Scientist: The target is an RNase H type-1 domain-containing protein from Acorus, possibly just one domain of it. Its site is a loop and the helical stretches on either side, and our binder is a 67-residue minibinder.

The target sequence is: MPLIVLWEPPCDGWLKLNTDGSLADDRGGYGALIRNERAEYVMGIAGRLDLPSINLLELKAIEQGVWLARSIEAARVWIESDSTTALAWLCGKGKVPWTALRSLRSTHHGLAQMEDWKATHIHREGNTPADLLAAYQSIKGETKVQPNQLWHEISKAIVEDKLMQGYSRIR

The starting binder is: MKEELLNFDKLSIEEYYNLFVAYAADLGIDPENLDPEKIAKELKKNRDQFKEFLLEDIDFFIKVLEQ

Folding the sequences together gives this model.
């Protein structure tokens, strides 16, 4: 019987930042989205970086997501990633490659401007909207994704996350 | 003086490594977590990438070199 992994909205006063990287056939991308305590989409970002490691793409997603949160003046951000490696790096743990150091400094600089933050792991199955944004390869460079610019599959995944909240409380 | 401090072509591999150690320490990363052997190997192969890294955070590295 498969375990159902469900996304949950943040506590009141927090914004939740879900992030993901994608690397397929040497094509790389990153995506991040921000949702509020009512599970409503606030803003997202998607970008393309060819041929980087998946762990660096995961960190890039966190970095750009943090600066997206800064751009909307988020006070408190709850970061979620399915990359235990990128989360460990964010906390100064594990073997940190030199190629990650710039993104880590940029991320910490953005987080230092917030009133509070935390970062936790989420399984891939609970991170579908971020995965879809990271796989969005038709954009050159990086683009902000406004609520009225969400394509159908992402909007559907966001609605599904909101509707499934009651189910997780049973388990 | 900044230009002289930033003559990246004249920095030794050890000097580059020490700049990355200082950078990591500012982030609260233990130098033991940087994998020095991998950094040294990549510095021999990818010096232009390391130069780009230093230039992107040039004010930090100027401060370190002035110490």
């Amino acid at each position: 019987m498969p375990l159902i992994v469900l996304w949950e909205p943040p506590c009141d006063g927090w914004l939740k930042l879900n992030t993901d990287g994608s690397l397929a056939d040497d094509r790389g991308g990153y995506g991040a989205l921000i949702r509020n305590e009512r599970a409503e989409y606030v803003m997202g970002i998607a970008g393309r970086l060819d041929l980087p490691s998946i762990n660096l793409l995961e960190l890039k997603a966190i970095e750009q997501g943090v600066w997206l949160a800064r751009s909307i003046e988020a006070a408190r951000v709850w970061i979620e990633s399915d990359s235990t490696t990128a989360l460990a790096w964010l906390c100064g743990k594990g073997k940190v490659p030199w190629t990650a150091l710039r993104s880590l400094r940029s991320t910490h600089h953005g987080l230092a401007q917030m009133e509070d933050w935390k970062a936790t792991h989420i399984h891939r199955e609970g991170n579908t909207p971020a995965d879809l944004l990271a796989a969005y390869q038709s954009i050159k460079g990086e683009t902000k994704v406004q609520p009225n610019q969400l394509w159908h599959e992402i909007s559907k995944a966001i609605v599904e996350d909101k509707l499934m909240q009651g189910y997780s409380r049973i388990r | 003086m900044k230009e002289e401090l930033l003559n990246f072509d004249k920095l030794s591999i050890e000097e580059y490594y020490n700049l990355f150690v200082a950078y990591a320490a500012d982030l609260g990363i233990d130098p033991e977590n940087l994998d020095p052997e991998k950094i040294a190997k990549e510095l021999k192969k990818n010096r232009d990438q390391f130069k780009e890294f230093l230039l992107e955070d040039i004010d930090f590295f100027i401060k370190v070199l002035e110490q």

Colleague: The site offers hydrophobic side chains such as W98 and L101, charged R102 and R105, and loop backbone from G92 to P97. All structures and binding effects here are model predictions, not experimental findings.

Scientist: Each round modifies the parent, the best design so far. We begin with E42D in binder helix 3, where the glutamate hydrogen-bonds to target W98. What happens?

Colleague: The replacement is predicted to be advantageous and enters the parent. D42 keeps the hydrogen bond, and binder F53 gains a backbone hydrogen bond to target R102. A shorter side chain may hold the same acidic group with less flexibility.

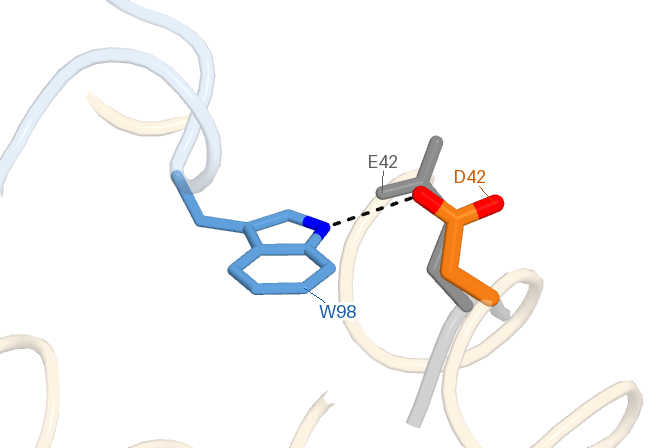
E42D beside target W98, with the old side chain gray, the new one orange and target residues blue. The close-ups each come from a single predicted structure, whose polar contacts are dashed; the description keeps to bonds found in a majority of the models.

Scientist: What about F20I in helix 2? The phenylalanine rests against target W98 and L101.

Colleague: By the model, this design is more likely to bind, so I20 is carried forward. It touches only W98, but binder A24 and L27 now reach L101. The smaller residue may let its neighbors settle closer.

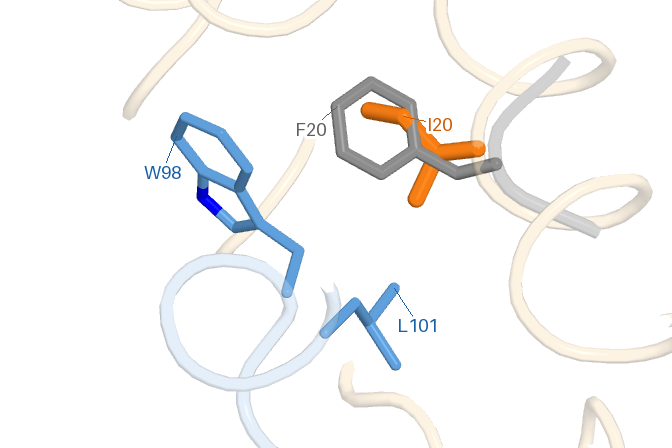
F20I with target W98 and L101.

Scientist: Also in helix 2, L27 lies against target L101, L104 and R105. How does L27F fare?

Colleague: It is predicted to be very damaging, and the parent stands. The model cannot place the binder with confidence. Perhaps the ring lacks room among this parent's side chains.

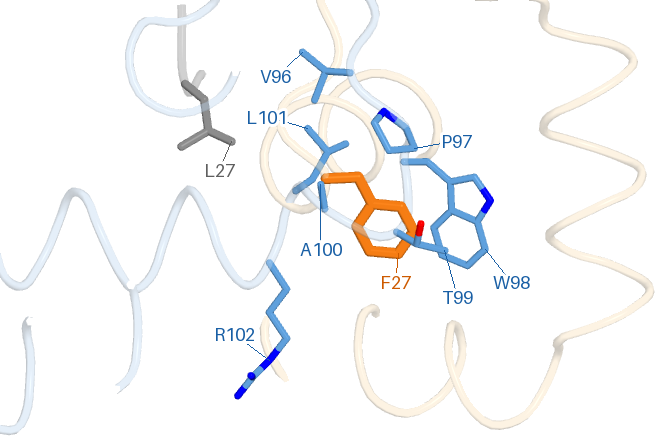
L27F laid onto the parent's pose, with target V96 through R102.

Scientist: Suppose L27F comes with Y23V, Q49R and F50M. Besides those leucine contacts, Y23 meets target L101, R102 and R105, while Q49 and F50 in helix 3 touch W98.

Colleague: That set is far less likely to bind, by the model, and is dropped. No reliable pose emerges. Losing two interface rings could hurt, but L27F was already unfavorable alone, so the blame cannot be assigned.

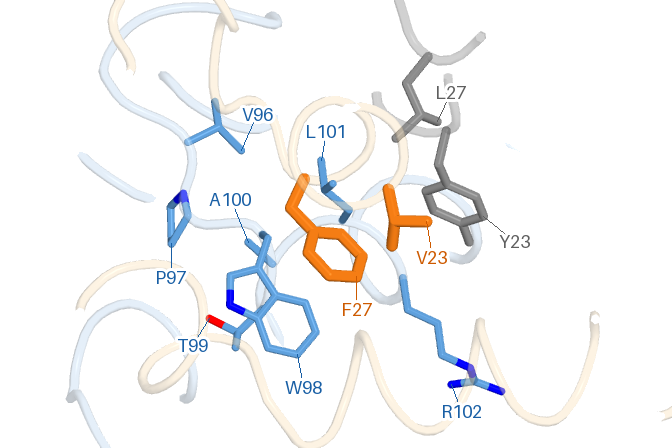
Y23V and L27F laid onto the parent's pose, with target V96 through R102.

Scientist: And D42E, lengthening the acid that hydrogen-bonds to target W98?

Colleague: This is predicted to destabilize the complex, so D42 stays. Glutamate still makes the bond. As in the first round, the shorter acid does better, presumably through geometry or reduced flexibility.

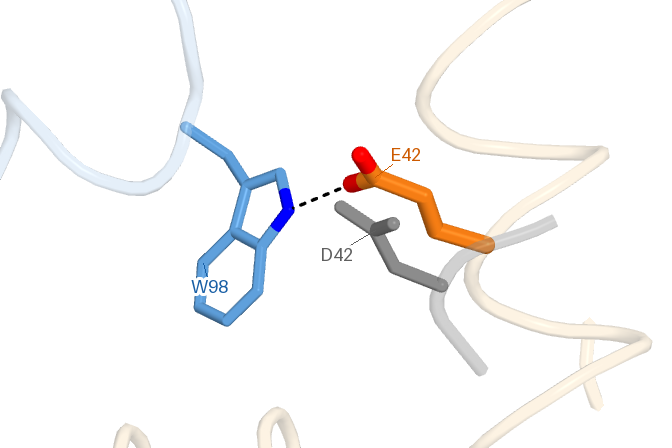
D42E beside target W98.

Scientist: F50Y adds a hydroxyl to a helix 3 ring that contacts target W98. What does that do?

Colleague: The prediction is severe damage, with no dependable placement, and F50 remains. The hydroxyl may be crowded, or buried without a hydrogen-bond partner.

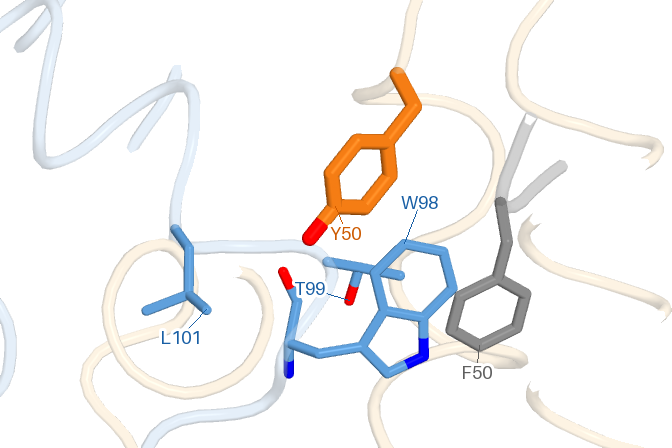
F50Y laid onto the parent's pose, with target W98, T99 and L101.

Scientist: In the binder loop after helix 2, L34 only grazes target K95, V96 and L101. What comes of L34D?

Colleague: It is predicted to destabilize the complex greatly and is discarded. The pose becomes uncertain. Despite the nearby lysine, this position probably needs a nonpolar residue, since shielding a charge from water is costly.

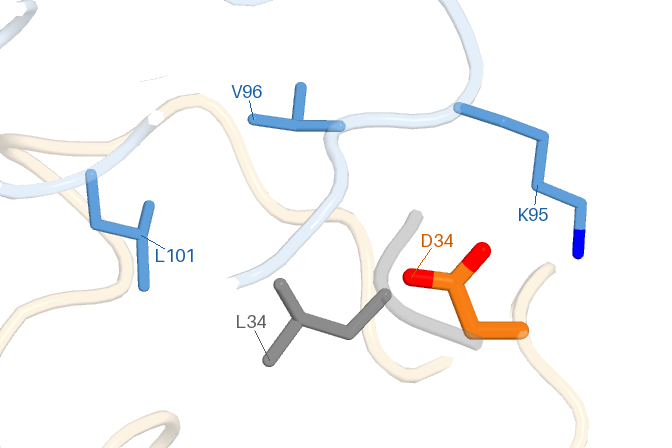
L34D laid onto the parent's pose, with target K95, V96 and L101.

Scientist: Now take I20F, L27F, L34V and K38Q together. I20 touches target W98, L27 meets L101, L104 and R105, and L34 skims K95, V96 and L101. K38, in helix 3, has no lasting contact.

Colleague: The combination is predicted to be advantageous and becomes the parent, with D42 retained. F20 again reaches both W98 and L101. F27 keeps the leucine's partners and adds H108, V34 just brushes V96, and Q38 lies against P97 and W98.

In the binder loop, N33 gains a hydrogen bond to the backbone of target G94, and D35 pairs backbone to backbone with V96. Meanwhile, binder A24, I29 and Q49 loosen their hold on L101, V96 and W98, respectively.

No single replacement can take the credit, but F27 evidently depends on its surroundings. The smaller V34 might make room for it, and Q38 removes a positive charge facing a basic site.

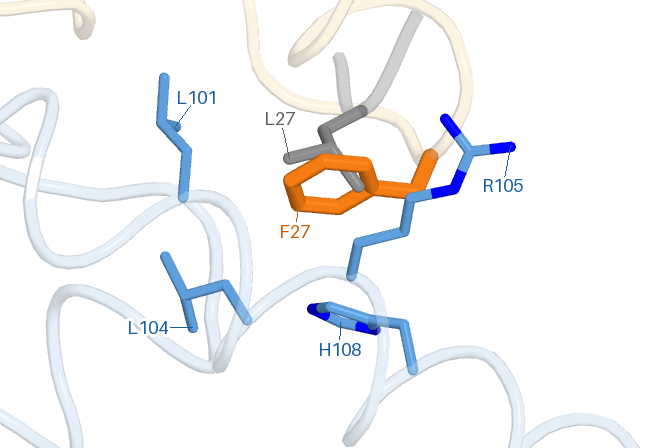
L27F with target L101, L104, R105 and H108.

Scientist: What if I39V trims the helix 3 isoleucine that sits against target W98?

Colleague: It is predicted to be tolerated, with no clear gain, so the parent keeps I39. Valine still reaches W98, suggesting the extra carbon matters little.

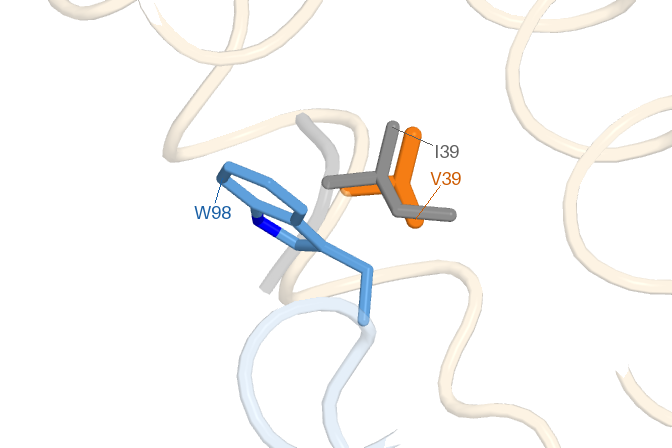
I39V beside target W98.

Scientist: Loop residue V34 makes only light contact with target V96. How about V34D?

Colleague: The model makes this far less likely to bind and finds no convincing pose, so V34 stays. Aspartate has now fared badly in place of both leucine and valine. The position may help support the binder's own loop.

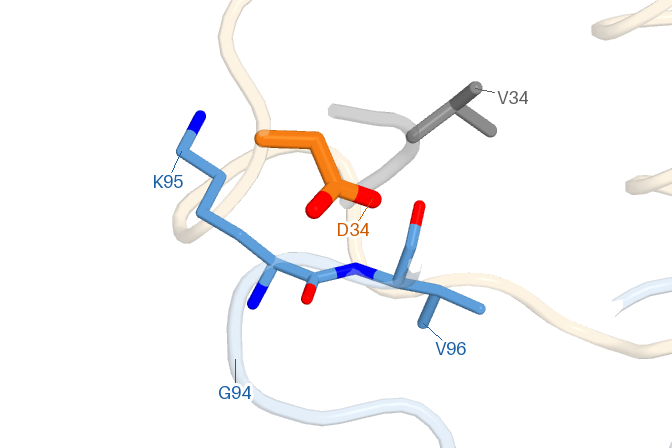
V34D laid onto the parent's pose, with target G94, K95 and V96.

Scientist: Consider I29S, D35E, E56R and D57Q. Loop residue I29 grazes target W89 and G92, while D35 touches K95 and bonds to the V96 backbone. E56 and D57, around the end of helix 3, form salt bridges with R102.

Colleague: Together they are predicted to be highly damaging and are rejected. The binder has no trustworthy placement. Swapping the acids near R102 for a positive and a neutral residue is a plausible cause, though the loop replacements could contribute.

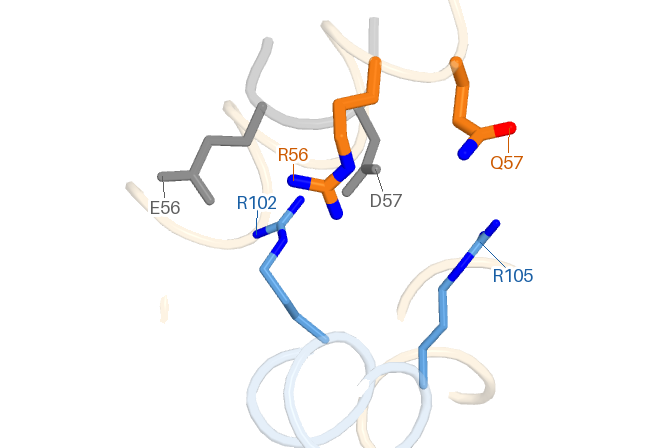
E56R and D57Q laid onto the parent's pose, with target R102 and R105.

Scientist: L6, in helix 1, makes no persistent contact with the target. What is the effect of L6K?

Colleague: A large destabilization of the complex is predicted, and L6 is kept. Lysine makes no lasting contact either. Binder Y23 loses target R102 while Q49 regains W98, which hardly explains the size of the effect. Leucine may be needed within the binder's fold.

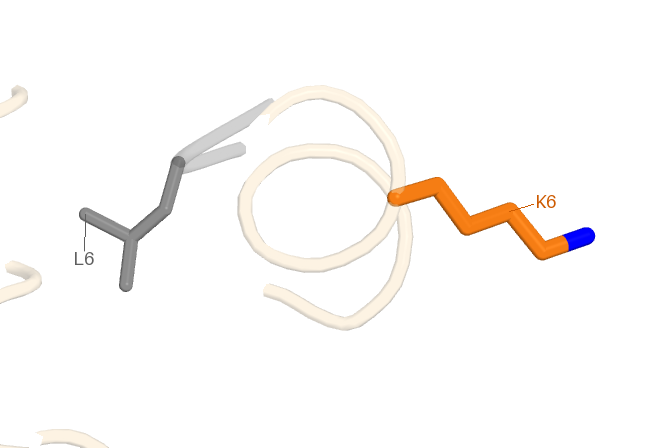
L6K with the parent laid onto the new pose, and no target residue close enough to draw.

Scientist: Next come D26E, F27M, N33Q and F60L. D26 forms a salt bridge with target R105, and F27 spans L101, L104, R105 and H108. N33 bonds to the backbone of G94 and V96, and F60 in helix 4 skims R105.

Colleague: This variant is much less likely to bind, by the model, so the parent is unchanged. E26 loses the salt bridge, M27 retains only R105, and L60 still skims it. Q33 keeps the loop bonds, adds one to the K93 backbone, and leans on G92 and V96. Binder I29 picks up R105 and Q49 picks up W98, but Y23 loses both arginines. The losses along helix 2 probably outweigh the gains, though no replacement is isolated.

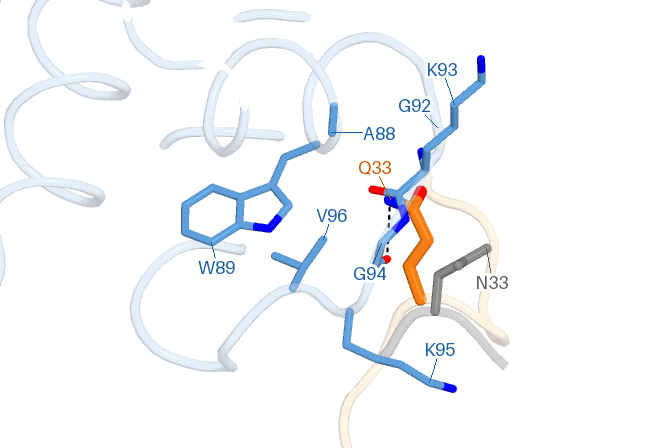
N33Q with target A88, W89 and G92 through V96.

Scientist: And F8L, at a loop position after helix 1 with no sustained target contact?

Colleague: The model predicts that it is tolerated, without benefit, and it is not adopted. L8 also stays off the target, while binder N33 shifts a hydrogen bond from the G94 backbone to G92. Either hydrophobic residue seems adequate here.

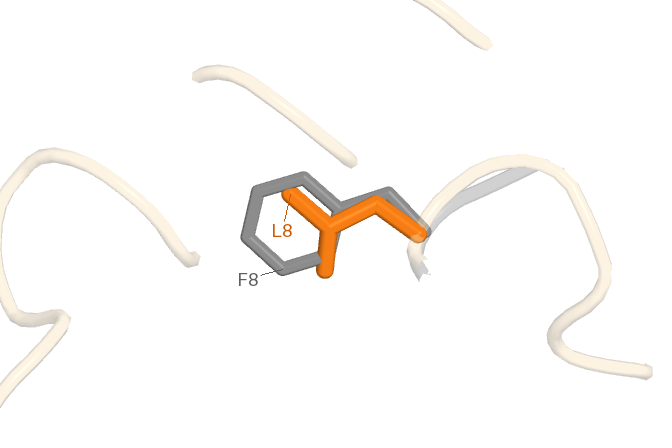
F8L, with no target residue close enough to draw.

Scientist: A24 in helix 2 lightly touches target L101. What does A24Y give?

Colleague: It is predicted to be severely damaging, so alanine stays. No pose is reliable. The light contact probably reflects a tight space that cannot hold a tyrosine.

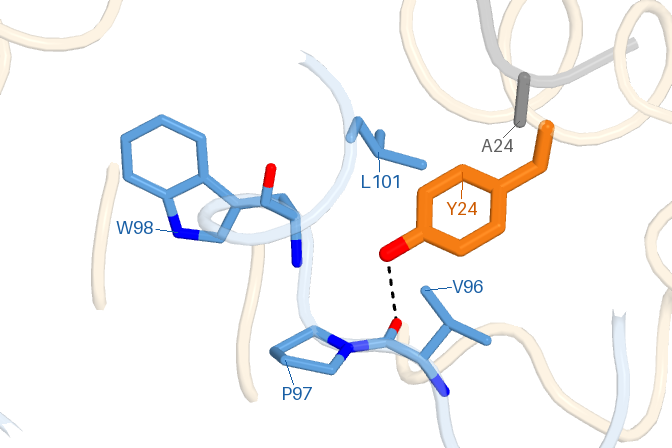
A24Y with target V96, P97, W98 and L101.

Scientist: Loop residue E32 makes a backbone hydrogen bond with target K95. What about shortening it with E32D?

Colleague: That is predicted to destabilize the complex sharply, and E32 is retained. D32 has no stable contact, binder N33 loses its bond to G94, and Y23 loses R102. Aspartate may favor a different loop shape, even though the charge is the same.

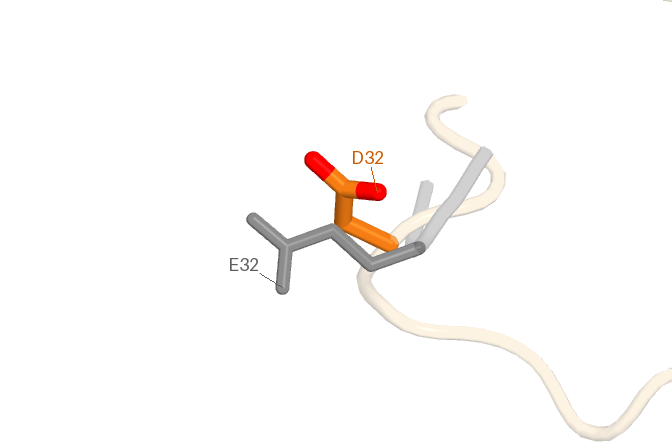
E32D with the parent laid onto the new pose, and no target residue close enough to draw.

Scientist: Q49 in helix 3 just brushes target W98. How does Q49E do?

Colleague: By the model, it is about as likely to bind as the parent, which keeps Q49. Glutamate makes the same faint contact, and its charge apparently finds no useful partner.

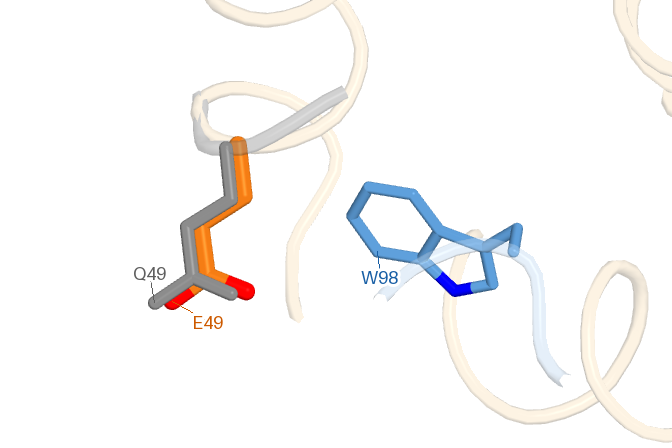
Q49E beside target W98.

Scientist: What happens with A24W, I39A, D57E and F60Y? A24 grazes target L101, I39 rests on W98, D57 forms a salt bridge with R102, and F60 skims R105.

Colleague: Heavy damage is predicted, with no confident placement, and the set is dropped. Crowding at position 24 would fit the tyrosine result, but the other replacements may share the blame.

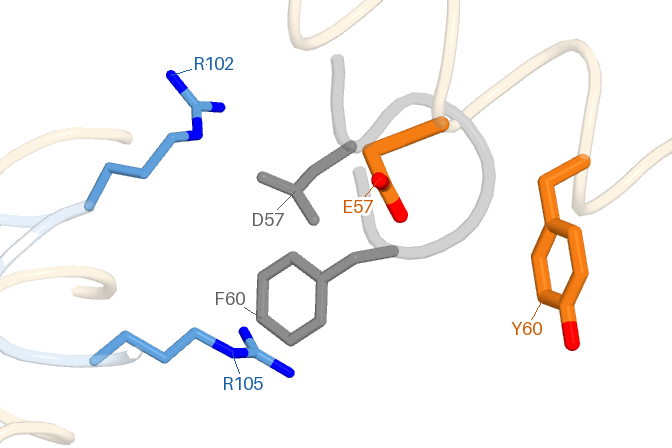
D57E and F60Y laid onto the parent's pose, with target R102 and R105.

Scientist: Which design is best overall?

Colleague: The parent from round eight, which differs from the start by L27F, L34V, K38Q and E42D. By the model, it is far more likely to bind than the starting design, and its interface is confidently predicted.

Its sequence is: MKEELLNFDKLSIEEYYNLFVAYAADFGIDPENVDPEQIAKDLKKNRDQFKEFLLEDIDFFIKVLEQ

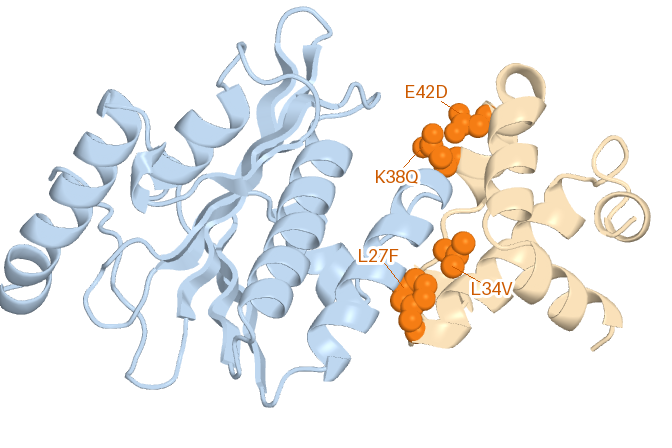
The final complex, with the target pale blue, the binder pale orange and side chains that differ from the start as orange spheres.

Scientist: So what does this target want from a binder?

Colleague: The predictions favor hydrophobic cover for target W98 and L101, supplied by binder F20, Y23, F50 and F53, with isoleucine or valine at 39. Beside W98, they prefer the short acid D42 for hydrogen bonding. F27 extends the cover to L104 and H108, but is favored only in the company of F20, V34 and Q38.

In the best model, acids meet the target's arginines, D26 at R105 and E56 and D57 at R102, although none was tested alone. Binder E32, N33 and D35 hold the target loop through hydrogen bonds involving backbone atoms.

The predictions also favor a small residue at 24 and a nonpolar one at 34. They argue against tyrosine at 50, aspartate at 32 or 34, and lysine at 6, even though that position makes no lasting contact with the target.